The binder covered a broad patch of (d)CMP kinase, running from a glycine-rich loop near the N terminus across several helices, where lysines and arginines lay beside exposed nonpolar side chains.

Target sequence: MKKQIITIAGANGGGKSSTSKKVAKILGFEHFSSGDFMRAIAKENNITLEELGKIAEKEDWVDKKIDDYVKQVGSQEKAIIDSRLAFHFIPESFKVYLDLDPKIAAQRILNDMKNNPARHLENEGQVESIEKMVEKSAKRLASERKRYFDLYGIKDHKNKENFDLIVDTDKNNLEQVVDIVVKEYKKWAKEN

The starting design was a helical minibinder of 64 residues: MTEEEVLKELKEVLEEFKDYVKDDKKFDKHIEELFDLWEGHFDDLEDLLELVKDRFKKYIKENQ

Computed backbone of the complex, before any changes:
Amino acid sequence: MKKQIITIAGANGGGKSSTSKKVAKILGFEHFSSGDFMRAIAKENNITLEELGKIAEKEDWVDKKIDDYVKQVGSQEKAIIDSRLAFHFIPESFKVYLDLDPKIAAQRILNDMKNNPARHLENEGQVESIEKMVEKSAKRLASERKRYFDLYGIKDHKNKENFDLIVDTDKNNLEQVVDIVVKEYKKWAKEN
Amino acid sequence: MTEEEVLKELKEVLEEFKDYVKDDKKFDKHIEELFDLWEGHFDDLEDLLELVKDRFKKYIKENQ
Repeated sequence: MKKQIITIAGANGGGKSSTSKKVAKILGFEHFSSGDFMRAIAKENNITLEELGKIAEKEDWVDKKIDDYVKQVGSQEKAIIDSRLAFHFIPESFKVYLDLDPKIAAQRILNDMKNNPARHLENEGQVESIEKMVEKSAKRLASERKRYFDLYGIKDHKNKENFDLIVDTDKNNLEQVVDIVVKEYKKWAKEN
Repeated sequence: MTEEEVLKELKEVLEEFKDYVKDDKKFDKHIEELFDLWEGHFDDLEDLLELVKDRFKKYIKENQ
């Protein structure tokens, strides 16, 4: 049974929030994000976002509270939520995955965080850092898969078969991604 | 905030933080820790910006 809900997953820094906010504006949908839920939880507990994130690494209750917020979104209509696991908790949603090459994602994040490499370390430092980020991301992904399997029975949360629409963010700019999501959502919503 | 606005502010905060820490190895360690945390439990650049700001404020408080 379909609901007027869009869930958006994808690589970090791949434009999930920008896409979901623009799609929400076009469709008249309310926008939600897991980051906003994390900020709400941090505020409730009078701690910083970083402190809450560190708790989440060690304790399950933060994830479970995020899941409860996601399920609450799933009980309403005309919503779009950018969150890793929303596709699982709201199976009646239009499930979108924004696909980005992990190496390109790492490059974007690295360049933004390090204020560009110094001239004498330009290419070698940049390549080494990208390789380390990709390796670390792979280890993080393996740990995430185990955790999500243990908590929820999800074998692979990034499996493209979980999603109704895969949009390649390497080949499509933000406006193109937004247009594709809106068009394909409307098509999906009309189908029985 | 637009993605451009977030990126601009993130770069500005990172530059200030880097200048304050002065030690490239210490700064890189802070950023690596925040990136790991962000990848594990967050999704968006706005989240990363807030993490960096929080860490910088804490660093200032602890190091005057």

All structures and outcomes described here were computed, and none was measured. Changes are always to the binder, and target residues are marked as such.

Trial 1 changed L to A at position 7, E to L at position 15 and R to S at position 55. L7 had rested on target D112, E15 had grazed target N115, and R55 had formed a salt bridge with target E50. The variant was predicted to bind more weakly than the start. A7 and S55 hardly reached their partners and L15 made no lasting contact, so shortening the two interface side chains may have been costly.

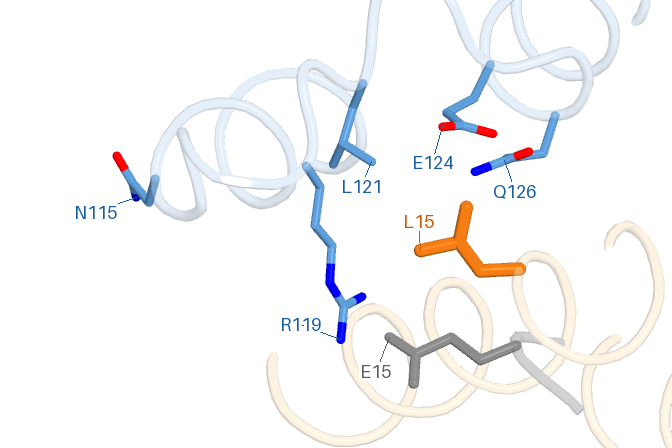
E to L at position 15 near target N115 and R119, with the old side chain gray, the new one orange and target residues blue. The close-ups each come from a single predicted structure, whose polar contacts are dashed; only those that persist from model to model count as bonds in the text.

Trial 2 changed F to Y at position 35, which lay against target I109 and M133, and L to Q at position 48, which brushed target M113. The calculation strongly disfavored the pair. No reliable bound arrangement emerged, and this trial alone could not apportion the blame.

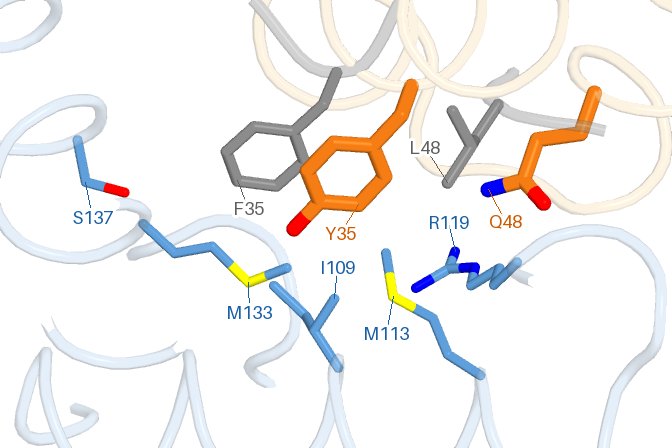
F to Y at position 35 and L to Q at position 48, with target I109, M113 and M133.

Trial 3 changed F to D at position 42 and E to Q at position 50. The binder's loop residue F42 had nestled against target M38, L49 and G53, while its E50 had paired with target R39. Predicted binding was far weaker, and the complex could not be placed with confidence. Putting a charge against a nonpolar patch was a plausible cause, though not an isolated one.

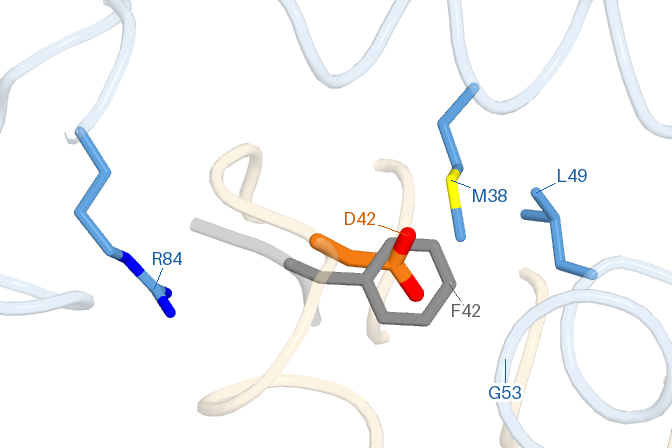
F to D at position 42, with target M38, L49 and G53.

Trial 4 changed L to F at position 14, which touched target M113, and L to K at position 51, which touched target L49 and E50. The result was far inferior by the score and had no dependable pose. Crowding by the ring or loss of leucine packing could have been responsible.

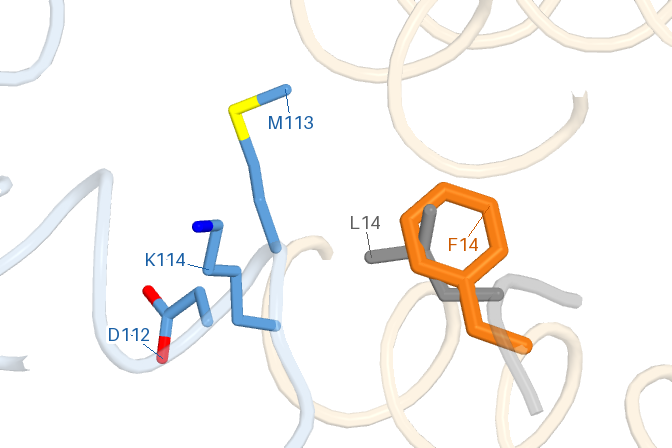
L to F at position 14, overlaid on the earlier pose, with target D112, M113 and K114.

Trial 5 changed only E to K at position 39, in the second helix. The glutamate had made a hydrogen bond to target S137 and a backbone hydrogen bond with target R84. Lysine was heavily disfavored by the calculation, leaving the pose uncertain. A positive charge probably suited this arginine-bearing region poorly.

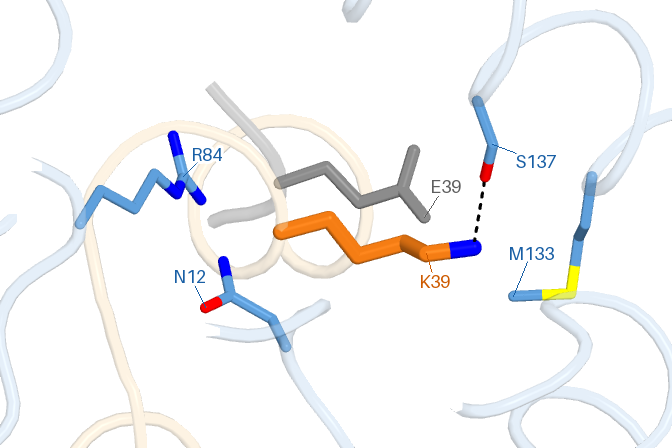
E to K at position 39, with target R84 and S137.

Trial 6 changed E to N at position 50, where the third helix bridged to target R39 and leaned on target L49. The design was predicted to bind more weakly. The shorter, neutral asparagine held neither contact, and a new bridge from binder D44 to target R39 apparently did not compensate.

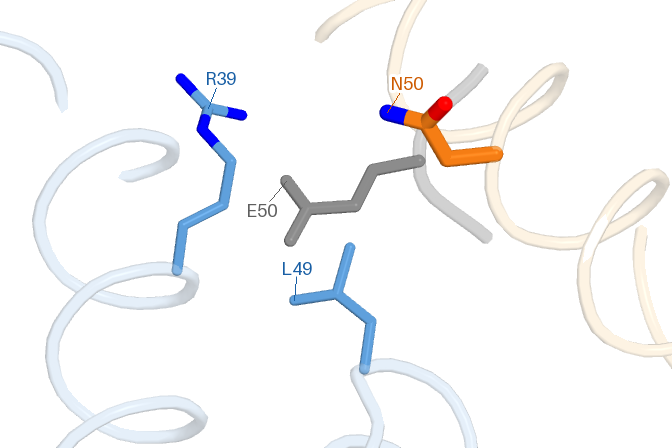
E to N at position 50, with target R39 and L49.

Trial 7 changed F to Y at position 35 alone, at the ring lying on target I109 and M133. The calculation favored it, and it replaced the start as the current lead. Tyrosine kept the same partners, so the contacts did not explain the gain. The result did implicate the glutamine at position 48 in trial 2.

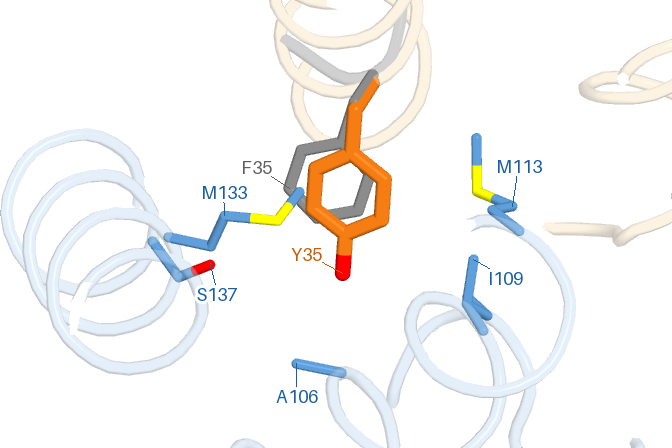
F to Y at position 35, with target A106, I109 and M133.

Trial 8 changed L to M at position 7, G to S at position 40 and H to K at position 41. In the current lead, L7 only skimmed target D112, G40 made a backbone hydrogen bond with target R84, and H41 lay against target A56 and E57. Predicted to bind more tightly, this variant became the current lead. M7 settled onto target D112, S40 kept the backbone bond, and K41 added a hydrogen bond to the backbone of target A56, despite approaching positive target R147. Binder K11 also gained a bridge to target D112. Any of these additions might have helped.

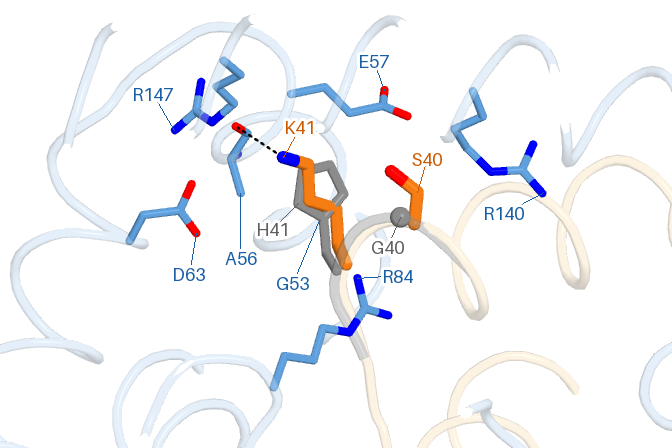
H to K at position 41 and G to S at position 40, with target A56, E57 and R84.

Trial 9 changed L to I at position 37, E to V at position 46 and D to H at position 54. L37 had covered target E50, G53 and E57, E46 had paired with target K21, and D54 had lightly touched target T48 and L49. By the score the variant was far inferior, with no trustworthy pose. The lost charge may have mattered, as may placing two beta-branched residues in helices.

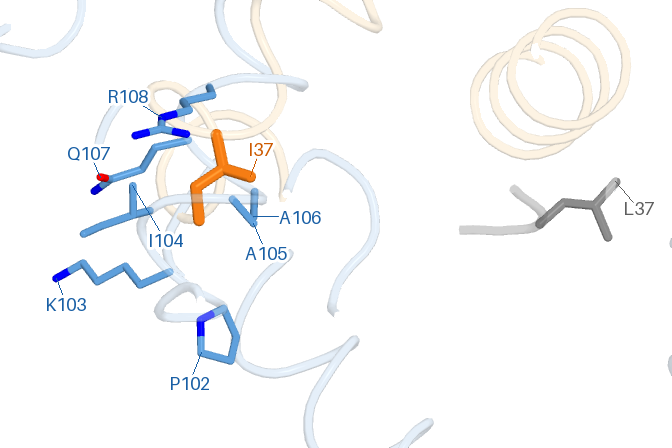
L to I at position 37, overlaid on the earlier pose, with target residues P102 to R108.

Trial 10 changed D to E at position 24 and K to N at position 57, where neither residue had kept a stable target contact. The pair was superior by the score and was carried forward in the current lead. E24 just reached target N123 and Q126, and N57 stayed clear of the target. Target R39 regained binder E50 as a partner in place of binder D44. These contacts offered no clear explanation, and the benefit may have been indirect.

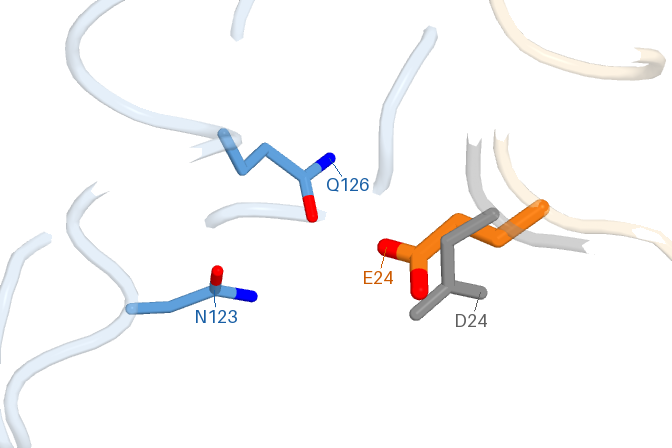
D to E at position 24, with target N123 and Q126.

Trial 11 changed D to N at position 28, which grazed target K114, and S to D at position 40, by then only loosely touching target E57, R84 and R140. Binding was predicted to be much weaker. D40 bridged to target R147 but sat near negative target E57. N28 had no lasting contact, and binder I31 and E32 lost hold of target K114. Repulsion and those losses perhaps outweighed the new bridge.

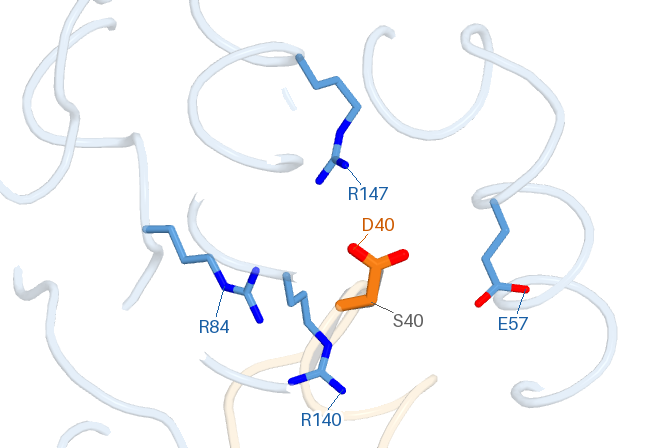
S to D at position 40, with target E57, R84 and R147.

Trial 12 changed E to Q at position 24, on the fringe near target N123 and Q126. The calculation disfavored it. Glutamine made no stable contact, while binder E32 left target S129 and M133, suggesting a shift in how the second helix was seated.

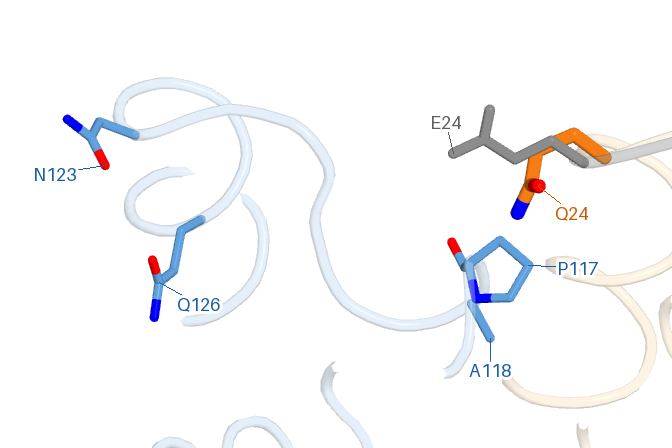
E to Q at position 24, with target N123 and Q126.

Trial 13 changed E to D at position 46, the partner of target K21, and V to I at position 52, which brushed target M113. This design was inferior by the score. D46 paired with target R39 instead, I52 remained marginal, and binder Y35 lost touch with target A106. The shorter acid may have been unable to reach its former partner.

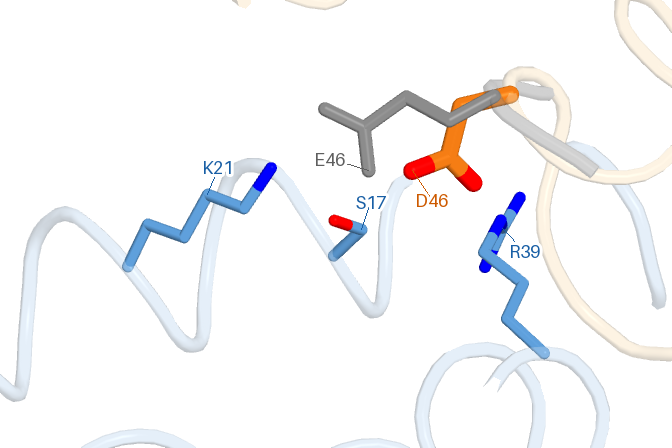
E to D at position 46, with target K21 and R39.

Trial 14 changed W to Y at position 38, which rested on target N12 and I109. Predicted binding was about the same, and the current lead kept its tryptophan. Tyrosine met the same residues, so the smaller ring seemed sufficient.

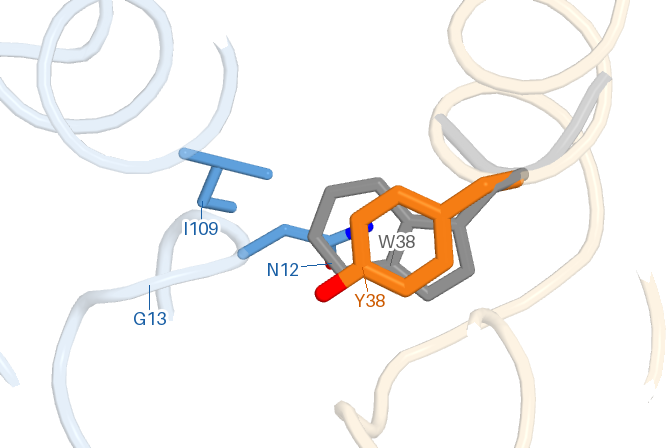
W to Y at position 38, with target N12, G13 and I109.

Trial 15 changed Y to L at position 35, whose ring by then spanned target A106, I109, L110, M113 and M133. The variant was expected to bind more weakly. Leucine retained only target M133, suggesting that this patch called for the breadth of an aromatic ring.

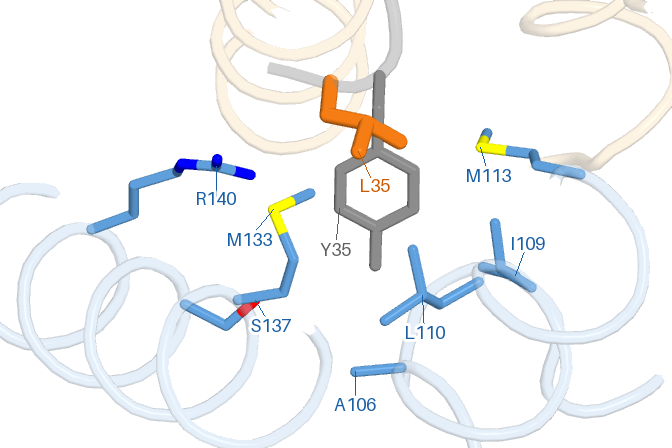
Y to L at position 35, with target A106, I109, L110, M113 and M133.

Trial 16 changed S to R at position 40, D to R at position 44 and E to K at position 50. S40 had skimmed target E57, R84 and R140, D44 had touched target S17 near negative target D82, and binder E50 had bridged to target R39. The calculation strongly disfavored the set and gave no reliable pose. Three added positive charges probably clashed with the target's basic residues.

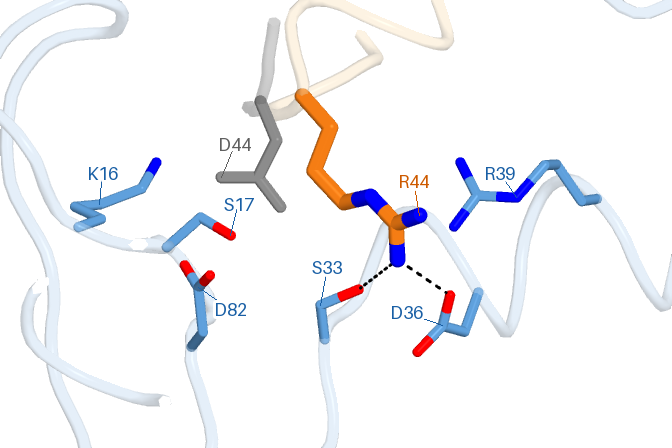
D to R at position 44, with target K16, S17, R39 and D82.

Trial 17 changed E to Q at position 24, near target N123 and Q126, and L to R at position 48, which now lay against target M113. The design was predicted to bind far more weakly, and its placement was uncertain. Because the glutamine alone had cost less, arginine likely added to the loss, echoing the earlier polar replacement at position 48.

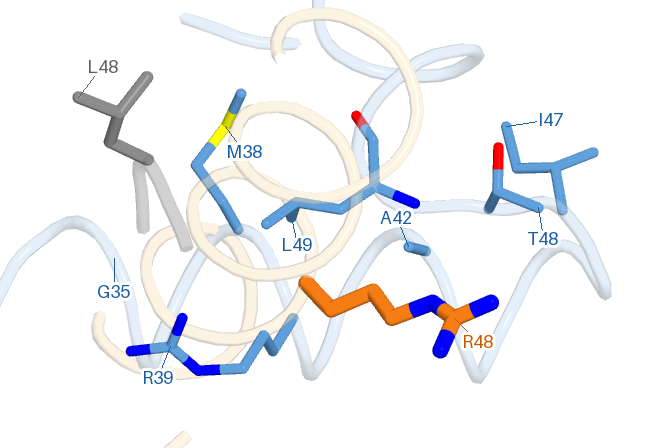
L to R at position 48, overlaid on the earlier pose, with target M38, R39 and L49.

The best design was the one from trial 10, predicted to bind far more tightly than the start. It carried M7, E24, Y35, S40, K41 and N57.

Final sequence: MTEEEVMKELKEVLEEFKDYVKDEKKFDKHIEELYDLWESKFDDLEDLLELVKDRFNKYIKENQ

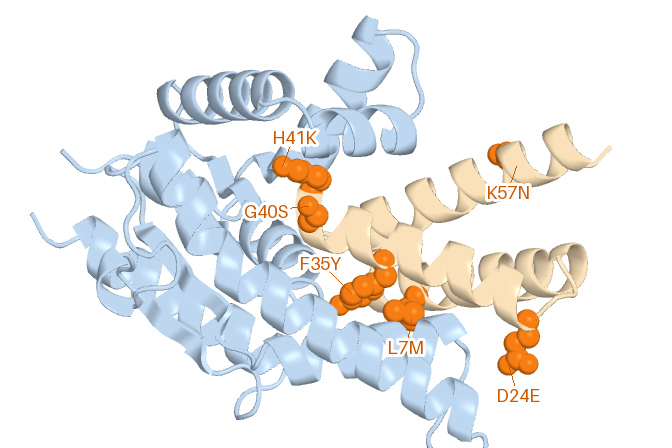
The final complex, with the target pale blue, the binder pale orange and side chains that differ from the start as orange spheres.

Against this target, the predictions favored an interface carried by the binder's second helix, the following loop and the third helix. They preferred tyrosine at position 35 on the nonpolar patch around target I109 and M133, and accepted tryptophan or tyrosine at 38. Nonpolar L48 appeared to suit target M113. Binder L14, L37, F42 and L51 also supplied packing, although they were changed only in combinations.

Around that packing, the predictions favored acids facing the target's basic residues: glutamate at 39 near target R84 and R140, at 50 for target R39 and, less certainly, at 46 for target K21. Binder D36, D43 and D47 made further salt bridges that went untested. M7, S40 and K41 were favored as a group, as were E24 and N57. The changes to avoid, by these predictions, were reversing or neutralizing the interface acids, putting polar side chains on the nonpolar patches and, possibly, placing an acid at position 40 beside target E57.